Designing a nanobody against Bdellovibrio KhpA

The nanobody studied here covers a surface of the Bdellovibrio RNA-binding protein KhpA made of beta strands, adjoining loops and a neighbouring helix. Nonpolar and charged side chains lie close together across this patch.

Target sequence: MNDMESYKGFKEENRIKGDDINADEYREEIRQLIEKVVRFLVDQPETVTVTTYVGPKTTVYRVNCAKDNLGQVIGAQGKTIMGLRAVVHAMTARNGIRSIVEIPV

Starting nanobody: QVQLQESGGGLVQPGGSLRLSCAASGFIDDNSSLSWVRQAPGEGREWVSSILVIDGSTYYADSVKGRFTIARDNVKNTLYLLMDSLKSDDTAVYYCARQDYSPDGRVSWGQGTQVTVSS

This is the structural model for those sequences.
Amino acid sequence: MNDMESYKGFKEENRIKGDDINADEYREEIRQLIEKVVRFLVDQPETVTVTTYVGPKTTVYRVNCAKDNLGQVIGAQGKTIMGLRAVVHAMTARNGIRSIVEIPV
Amino acid sequence: QVQLQESGGGLVQPGGSLRLSCAASGFIDDNSSLSWVRQAPGEGREWVSSILVIDGSTYYADSVKGRFTIARDNVKNTLYLLMDSLKSDDTAVYYCARQDYSPDGRVSWGQGTQVTVSS
């Protein structure tokens, strides 16, 4: 960034390469977003954690929560987790990052 | 429907090694992960490791990273867990599991194989 800071900062719309330092900052922002969304979905938000695993081709966001809250993350007919996955995939793809959202088994 | 069958468990001394296998029958969609999960007596399930079907990416819990290796043989449709530097804390029933990222989120499980690390 040169001296055109917050107003024009990220407007250049550069794709973030999957292994550079800016990509790691972006991955952390997405981790926090997923964690916050999931915490709004469940009865015991304090049990929710999201861990990032960065592979050579794919970033995995692993969601954990209390076992009896898992149904709230999944939603009826899987609609909630499907929606979360769709939004996360779209956001990360715009930044050149292939991602998945994994729930506890 | 995928059916999973684990094998290769047994009794081993601390510091020893063991290879677990999970034979899969049925179709495994590219939009899946295959995992090892363990459960010690009287405890909840603990995720150990996963491999993504689509690109072979592997992921490990911190407690096993550097000691365990997950691998998949697509030709034999078999998932492996190579366990090195085993500790008593690794004693558990080990299950393989398949998670489809489809909307229903269902997980297929094997029957489990016992690993006991004891001097």

All structures and outcomes here are computed, so a prediction rather than an experiment decides how each mutant fares. Each is compared with the parent sequence, meaning the best design so far. Changes are always in the binder, and numbering runs sequentially along each chain instead of following an antibody scheme. CDR1, CDR2 and CDR3 are the binder's variable loops.

Problem. In CDR2, D55 rests against target K57, hydrogen bonds to target T58 and forms a salt bridge with target R98. What does D55Y do?

Solution. Computed binding goes down, and the mutant cannot be placed reliably on the target. Tyrosine removes a negative charge between two basic residues and adds bulk, either of which could be responsible.

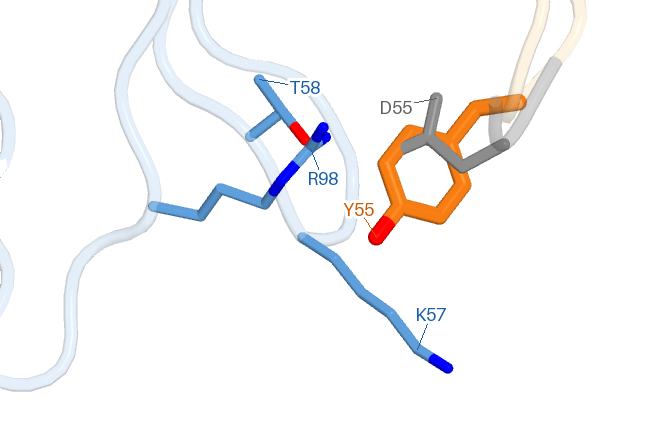
D55Y is shown with the old side chain in gray, the new one in orange and target K57, T58 and R98 in blue. Dashes in these pictures mark polar contacts in a single prediction; a bond that most other predictions lack is treated as absent in the text.

Problem. Binder D30 has no stable contact, D104 grazes target I74, Q77 and G78, and binder V107 lies against target V105. How do D30G, D104G and V107E fare together?

Solution. Computed binding is about level, and the parent sequence stays. E107 still meets target V105, perhaps through its carbon stem, while G104 brushes target M82. Binder I54 and A97 gain contacts with target R98 and V105 respectively, without net benefit.

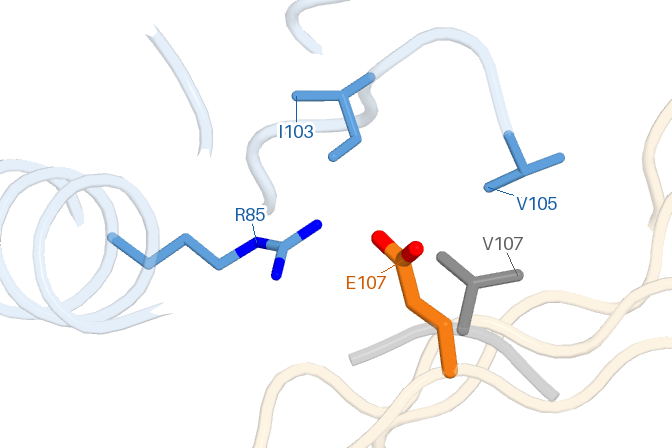
V107E appears near target R85, I103 and V105, with the old binder overlaid on the new pose.

Problem. In CDR1, S33 hydrogen bonds to target E102. Binder D55 engages target K57, T58 and R98, while binder S57 skims target P56, K57 and T58. What follows from S33D, D55E and S57E?

Solution. Computed binding drops, leaving no dependable pose. An acid at position 33 may repel target E102, although the three changes cannot be judged separately.

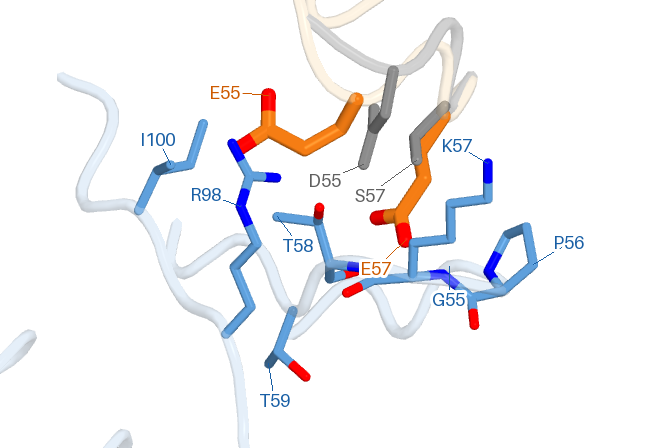
D55E and S57E are overlaid on the parent's pose near target P56, K57, T58 and R98.

Problem. What if the binder's hydrogen-bond partner for target E102 is changed alone, as S33E?

Solution. The result is lower computed binding and an uncertain placement. Both mutants with an acid here lose ground, which fits repulsion from target E102.

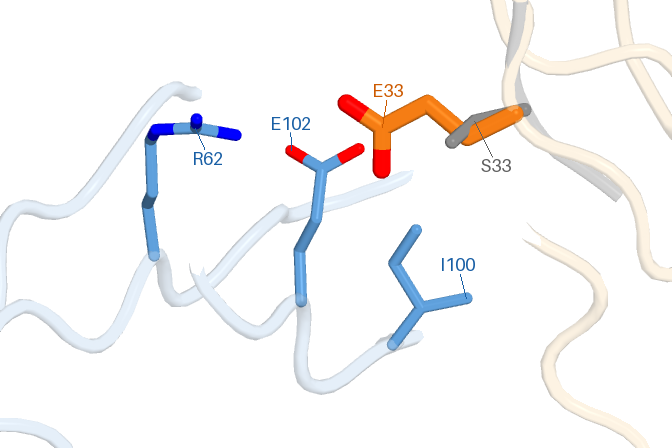
S33E is set on the parent's pose beside target R62, I100 and E102.

Problem. In CDR3, Q99 lies against target E102 and I103 and hydrogen bonds to target R85 and the I103 backbone. What is the effect of Q99H?

Solution. Computed binding falls, and no trustworthy pose emerges. A rigid ring may fit poorly where flexible glutamine sits.

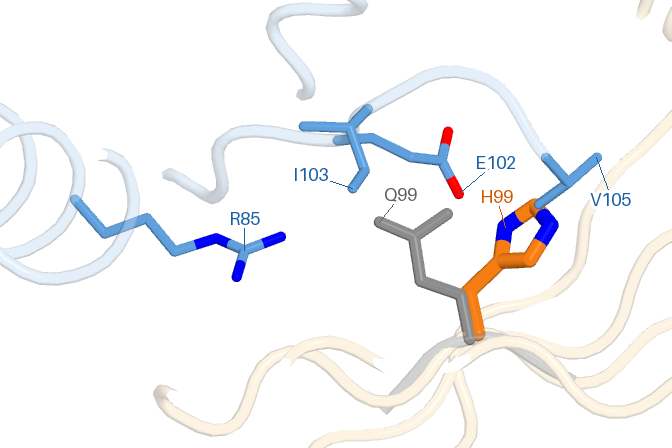
Q99H is drawn on the parent's pose with target R85, E102, I103 and V105.

Problem. Binder L52 touches target T58 and I100. Binder Y59 lies on target Y53 and V60 and hydrogen bonds to the target T58 backbone, while binder Q99 bonds to target R85 and I103. What happens with L52S, Y59G and Q99M?

Solution. Computed binding goes down sharply, with no reliable pose. Stripping two large side chains probably costs nonpolar packing on the strands, but the methionine may also contribute.

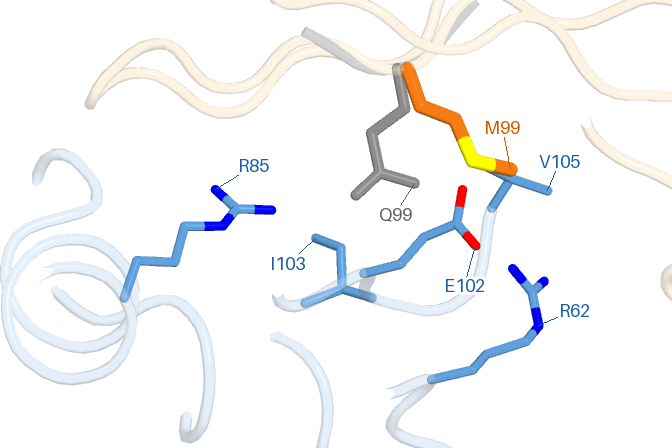
Q99M is superimposed on the parent's pose near target R85, E102 and I103.

Problem. Binder L52 covers target T58 and I100, binder I54 just reaches target R98, and binder S57 grazes the target's P56 to T58 loop. How does a mutant with L52E, I54W and S57P compare?

Solution. Its computed binding is lower and its position unresolved. A charge beside nonpolar target I100, a bulky tryptophan and a proline constraining CDR2 are all possible causes.

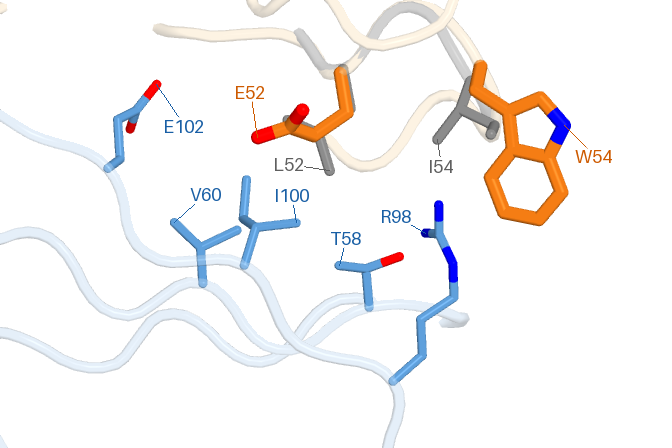
L52E and I54W are placed on the parent's pose near target T58, V60, R98 and I100.

Problem. Q99F puts a nonpolar ring in place of the amide that bonds to target R85 and I103. Which way does computed binding move?

Solution. It goes down, and the contacts cannot be read with confidence. As with histidine, the ring may be hard to accommodate.

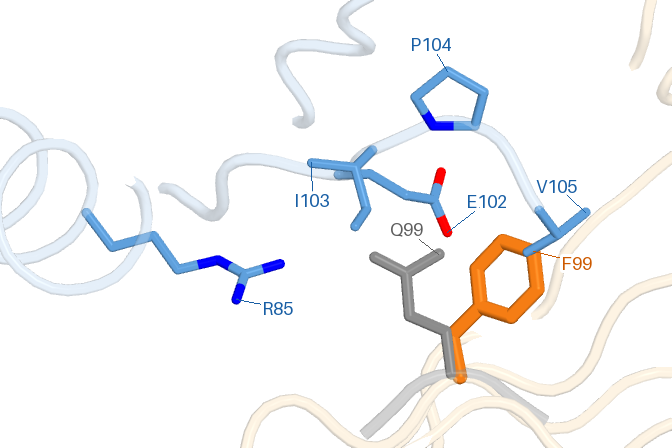
Q99F is overlaid on the parent's pose among target R85, E102, I103 and V105.

Problem. Q99V replaces the same partner of target R85 and I103 with a short, branched side chain. What results?

Solution. Computed binding holds about steady, and the change is not kept. V99 gives up both hydrogen bonds and leans on target V105. Those bonds therefore seem dispensable when a compact residue finds other packing, so shape may better explain the losses with rings.

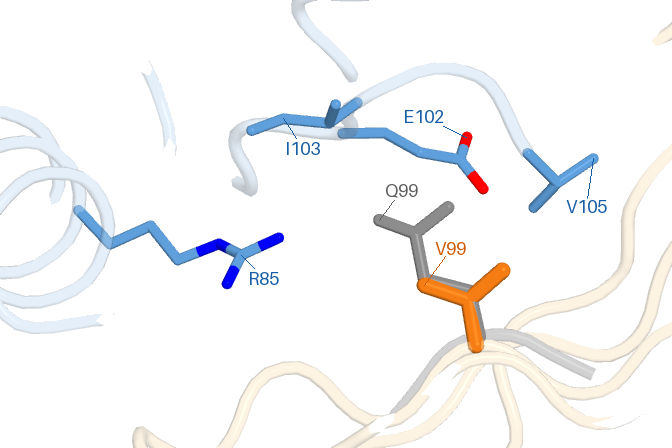
Q99V is shown with target R85, E102, I103 and V105.

Problem. Binder Y59 contacts target Y53, T58 and V60, binder Q99 meets target R85, E102 and I103, and binder P103 rests on target M82. What do Y59K, Q99K and P103K do?

Solution. They lower computed binding and leave no convincing pose. Lost packing or repulsion from target R85 could explain this, though no single lysine can be blamed.

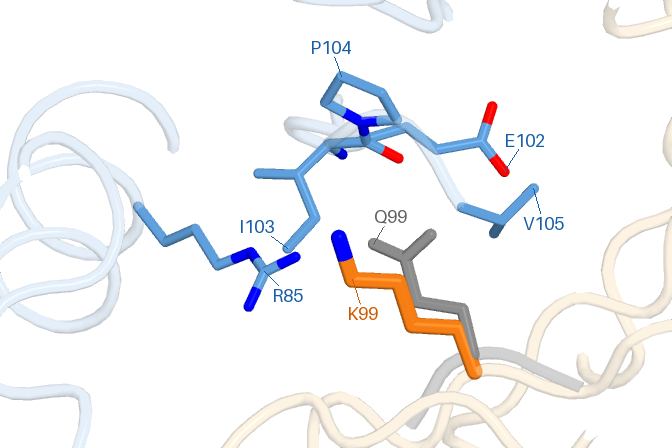
Q99K is set on the parent's pose near target R85, E102 and I103.

Problem. Binder Q99 adjoins target R85, E102 and I103, binder D100 has no consistent partner, and binder V107 touches target V105. What comes of Q99E, D100S and V107I?

Solution. A large fall in computed binding follows, and the placement is doubtful. E99 may repel target E102, while the other changes could disturb the shape of CDR3.

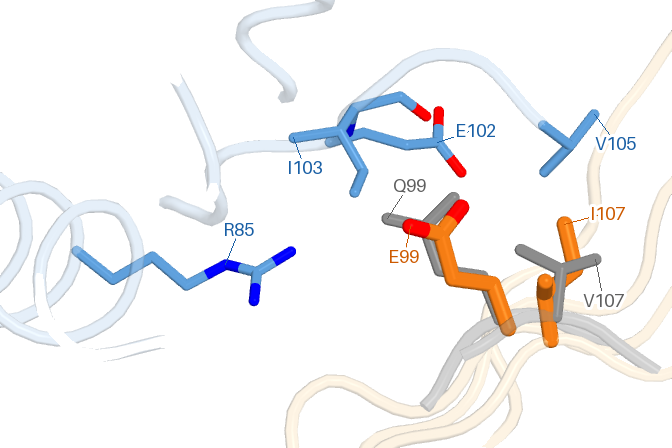
Q99E and V107I are drawn on the parent's pose with target R85, E102, I103 and V105.

Problem. In CDR3, S102 makes no lasting contact with the target. How does S102Y fare?

Solution. Computed binding is essentially unchanged, so the parent sequence stands. The tyrosine finds no stable partner either, which probably explains why its size matters little.

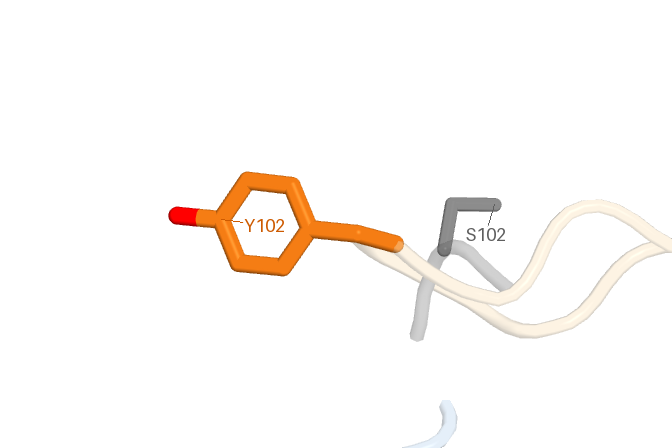
S102Y is shown with no target residue near enough to draw.

Problem. Binder S57 only brushes target P56, K57 and T58. What does S57D do?

Solution. Computed binding goes up, and this mutant becomes the parent sequence. D57 settles against target G55, P56 and K57, hydrogen bonds to the backbone of target K57 and T58, and forms a salt bridge with that lysine. A short carboxylate seems well suited to a loop offering backbone NH groups and a positive charge. The earlier S57E came with other changes, so it does not show whether glutamate could serve.

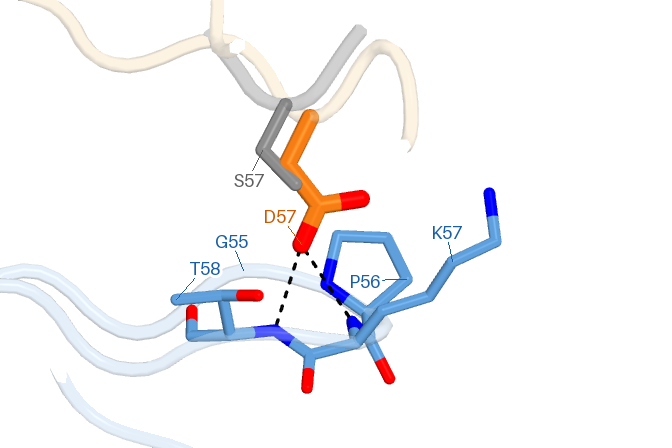
S57D appears beside target G55, P56, K57 and T58.

Problem. Binder D57 now holds the target's G55 to T58 loop, binder Y59 contacts target Y53, G55, T58 and V60, and binder V107 meets target V105. What happens with D57L, Y59K and V107F?

Solution. This mutant loses computed binding. L57 lies along target Y53, V54 and G55, binder K59 touches target Y53 and pairs with target E102, and F107 stays on target V105. Neither position 57 nor 59 keeps its hydrogen bonds to the target backbone, and binder D55 loses its bond to target T58. These losses may outweigh the new salt bridge and a new hydrogen bond from binder N31 to target R98.

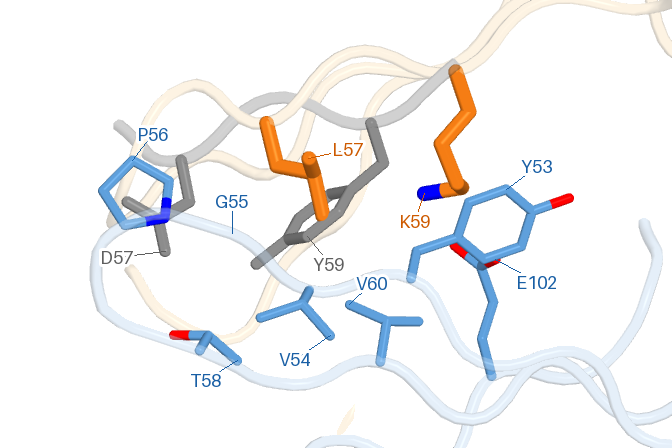
D57L and Y59K are shown with target Y53, V54, G55, V60 and E102.

Problem. In CDR3, Y101 lies against target R85, I100 and E102 and hydrogen bonds to the last of these. What is the effect of Y101I?

Solution. Computed binding declines. I101 makes only a glancing contact with target R85, suggesting that in this loop the smaller side chain cannot replace tyrosine's reach.

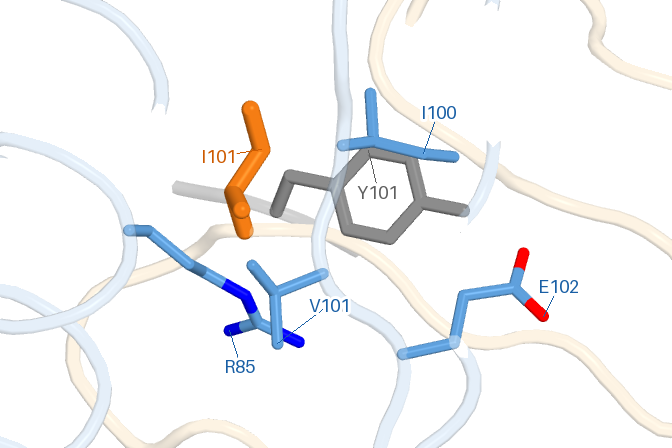
Y101I is drawn near target R85, I100, V101 and E102.

Problem. Binder Y59 sits on target Y53, G55 and V60 and bonds to the target T58 backbone. How does Y59W compare?

Solution. Here computed binding goes down. W59 touches target Y53, V60 and I100 but lacks the hydrogen bond. Binder L52 also loses target I100, and binder D57 loses target G55, so the larger ring may displace its neighbours.

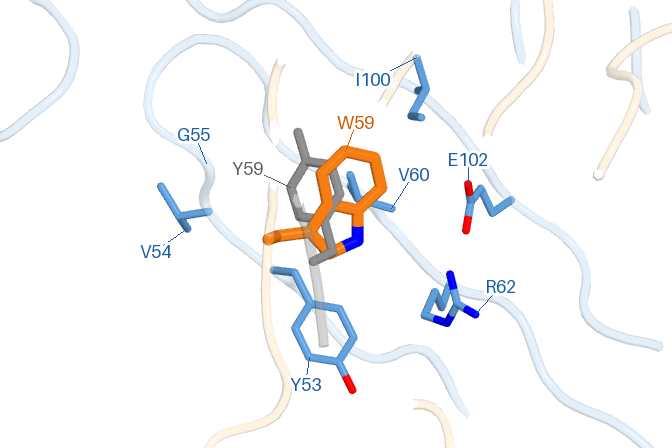
Y59W appears among target Y53, G55, V60 and I100.

Problem. Binder Y101 contacts target R85, I100 and E102, binder S102 has no regular partner, and binder P103 touches target M82. What do Y101I, S102T and P103G do together?

Solution. Computed binding rises greatly, and all three changes enter the parent sequence. The backbones of binder D100, I101 and G103 hydrogen bond to target R85. I101 rests on target I100, T102 grazes target M82 and R85, and binder D104 settles on target G78 and M82. The gain comes despite loss of the salt bridge from binder D55 to target R98.

Replacing rigid proline with glycine may let CDR3 curl around the arginine, but no mutant isolates that change. Since Y101I alone lowers computed binding, its effect appears to depend on, or be outweighed by, its neighbours.

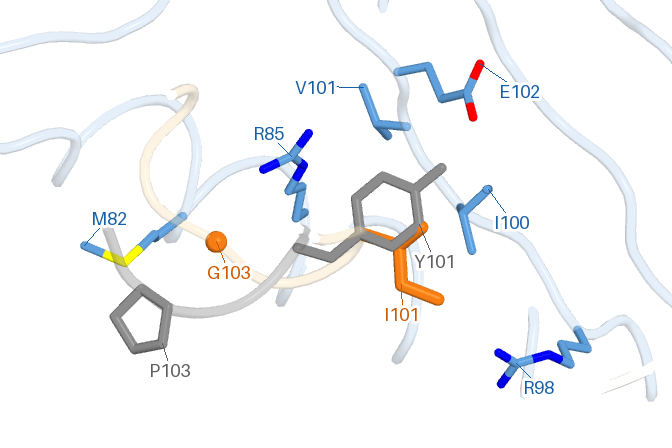
Y101I and P103G are shown with target M82, R85, I100 and E102.

Problem. Binder D57 bonds to the backbone of target K57 and T58, binder T102 skims target M82 and R85, and binder G103 bonds to target R85. What follows from D57S, T102S and G103P?

Solution. Computed binding falls steeply, and the parent sequence is retained. S57 scarcely reaches target G55 and P56. The S102 backbone bonds to target R85 and P103 returns to target M82, but binder D104 loses target G78 and M82. Both CDR2 and CDR3 probably suffer, in proportions this mutant cannot reveal.

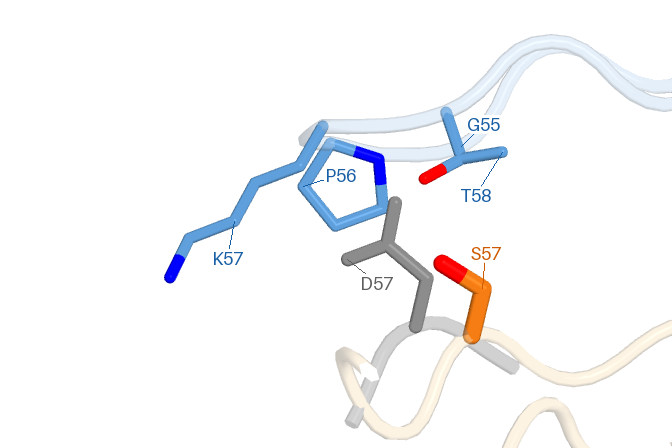
D57S is drawn beside target G55, P56, K57 and T58.

The best design overall carries S57D, Y101I, S102T and P103G. Its computed binding is far above that of the start, and its interface is predicted with moderate confidence.

Final nanobody: QVQLQESGGGLVQPGGSLRLSCAASGFIDDNSSLSWVRQAPGEGREWVSSILVIDGDTYYADSVKGRFTIARDNVKNTLYLLMDSLKSDDTAVYYCARQDITGDGRVSWGQGTQVTVSS

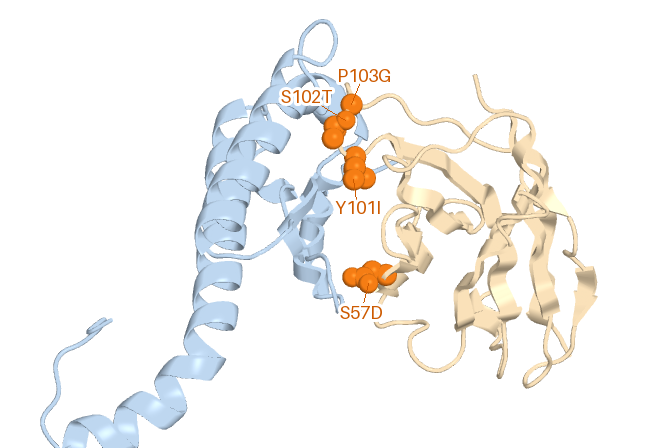
The final complex shows the target in pale blue and the binder in pale orange, with side chains that differ from the start as orange spheres.

Against the target's G55 to T58 loop, the predictions favor short acidic side chains, with aspartate at binder positions 55 and 57. On the neighbouring strands they favor tyrosine at 59, which combines packing with a hydrogen bond to the target backbone. Binder L52 and W47 add packing nearby, and binder V37, V107 and W109 surround target V105, although none of these is tested alone.

Near target R85, the predictions favor a CDR3 that offers its backbone for hydrogen bonds, with I101, T102 and G103 taken as a set. Binder position 33 suits a small neutral partner for target E102, such as serine, and position 99 accepts glutamine or valine. The predictions argue against acids facing target E102, rings at 99, tyrosine at 55, tryptophan at 59, and shrinking binder Y101 without changing the loop around it.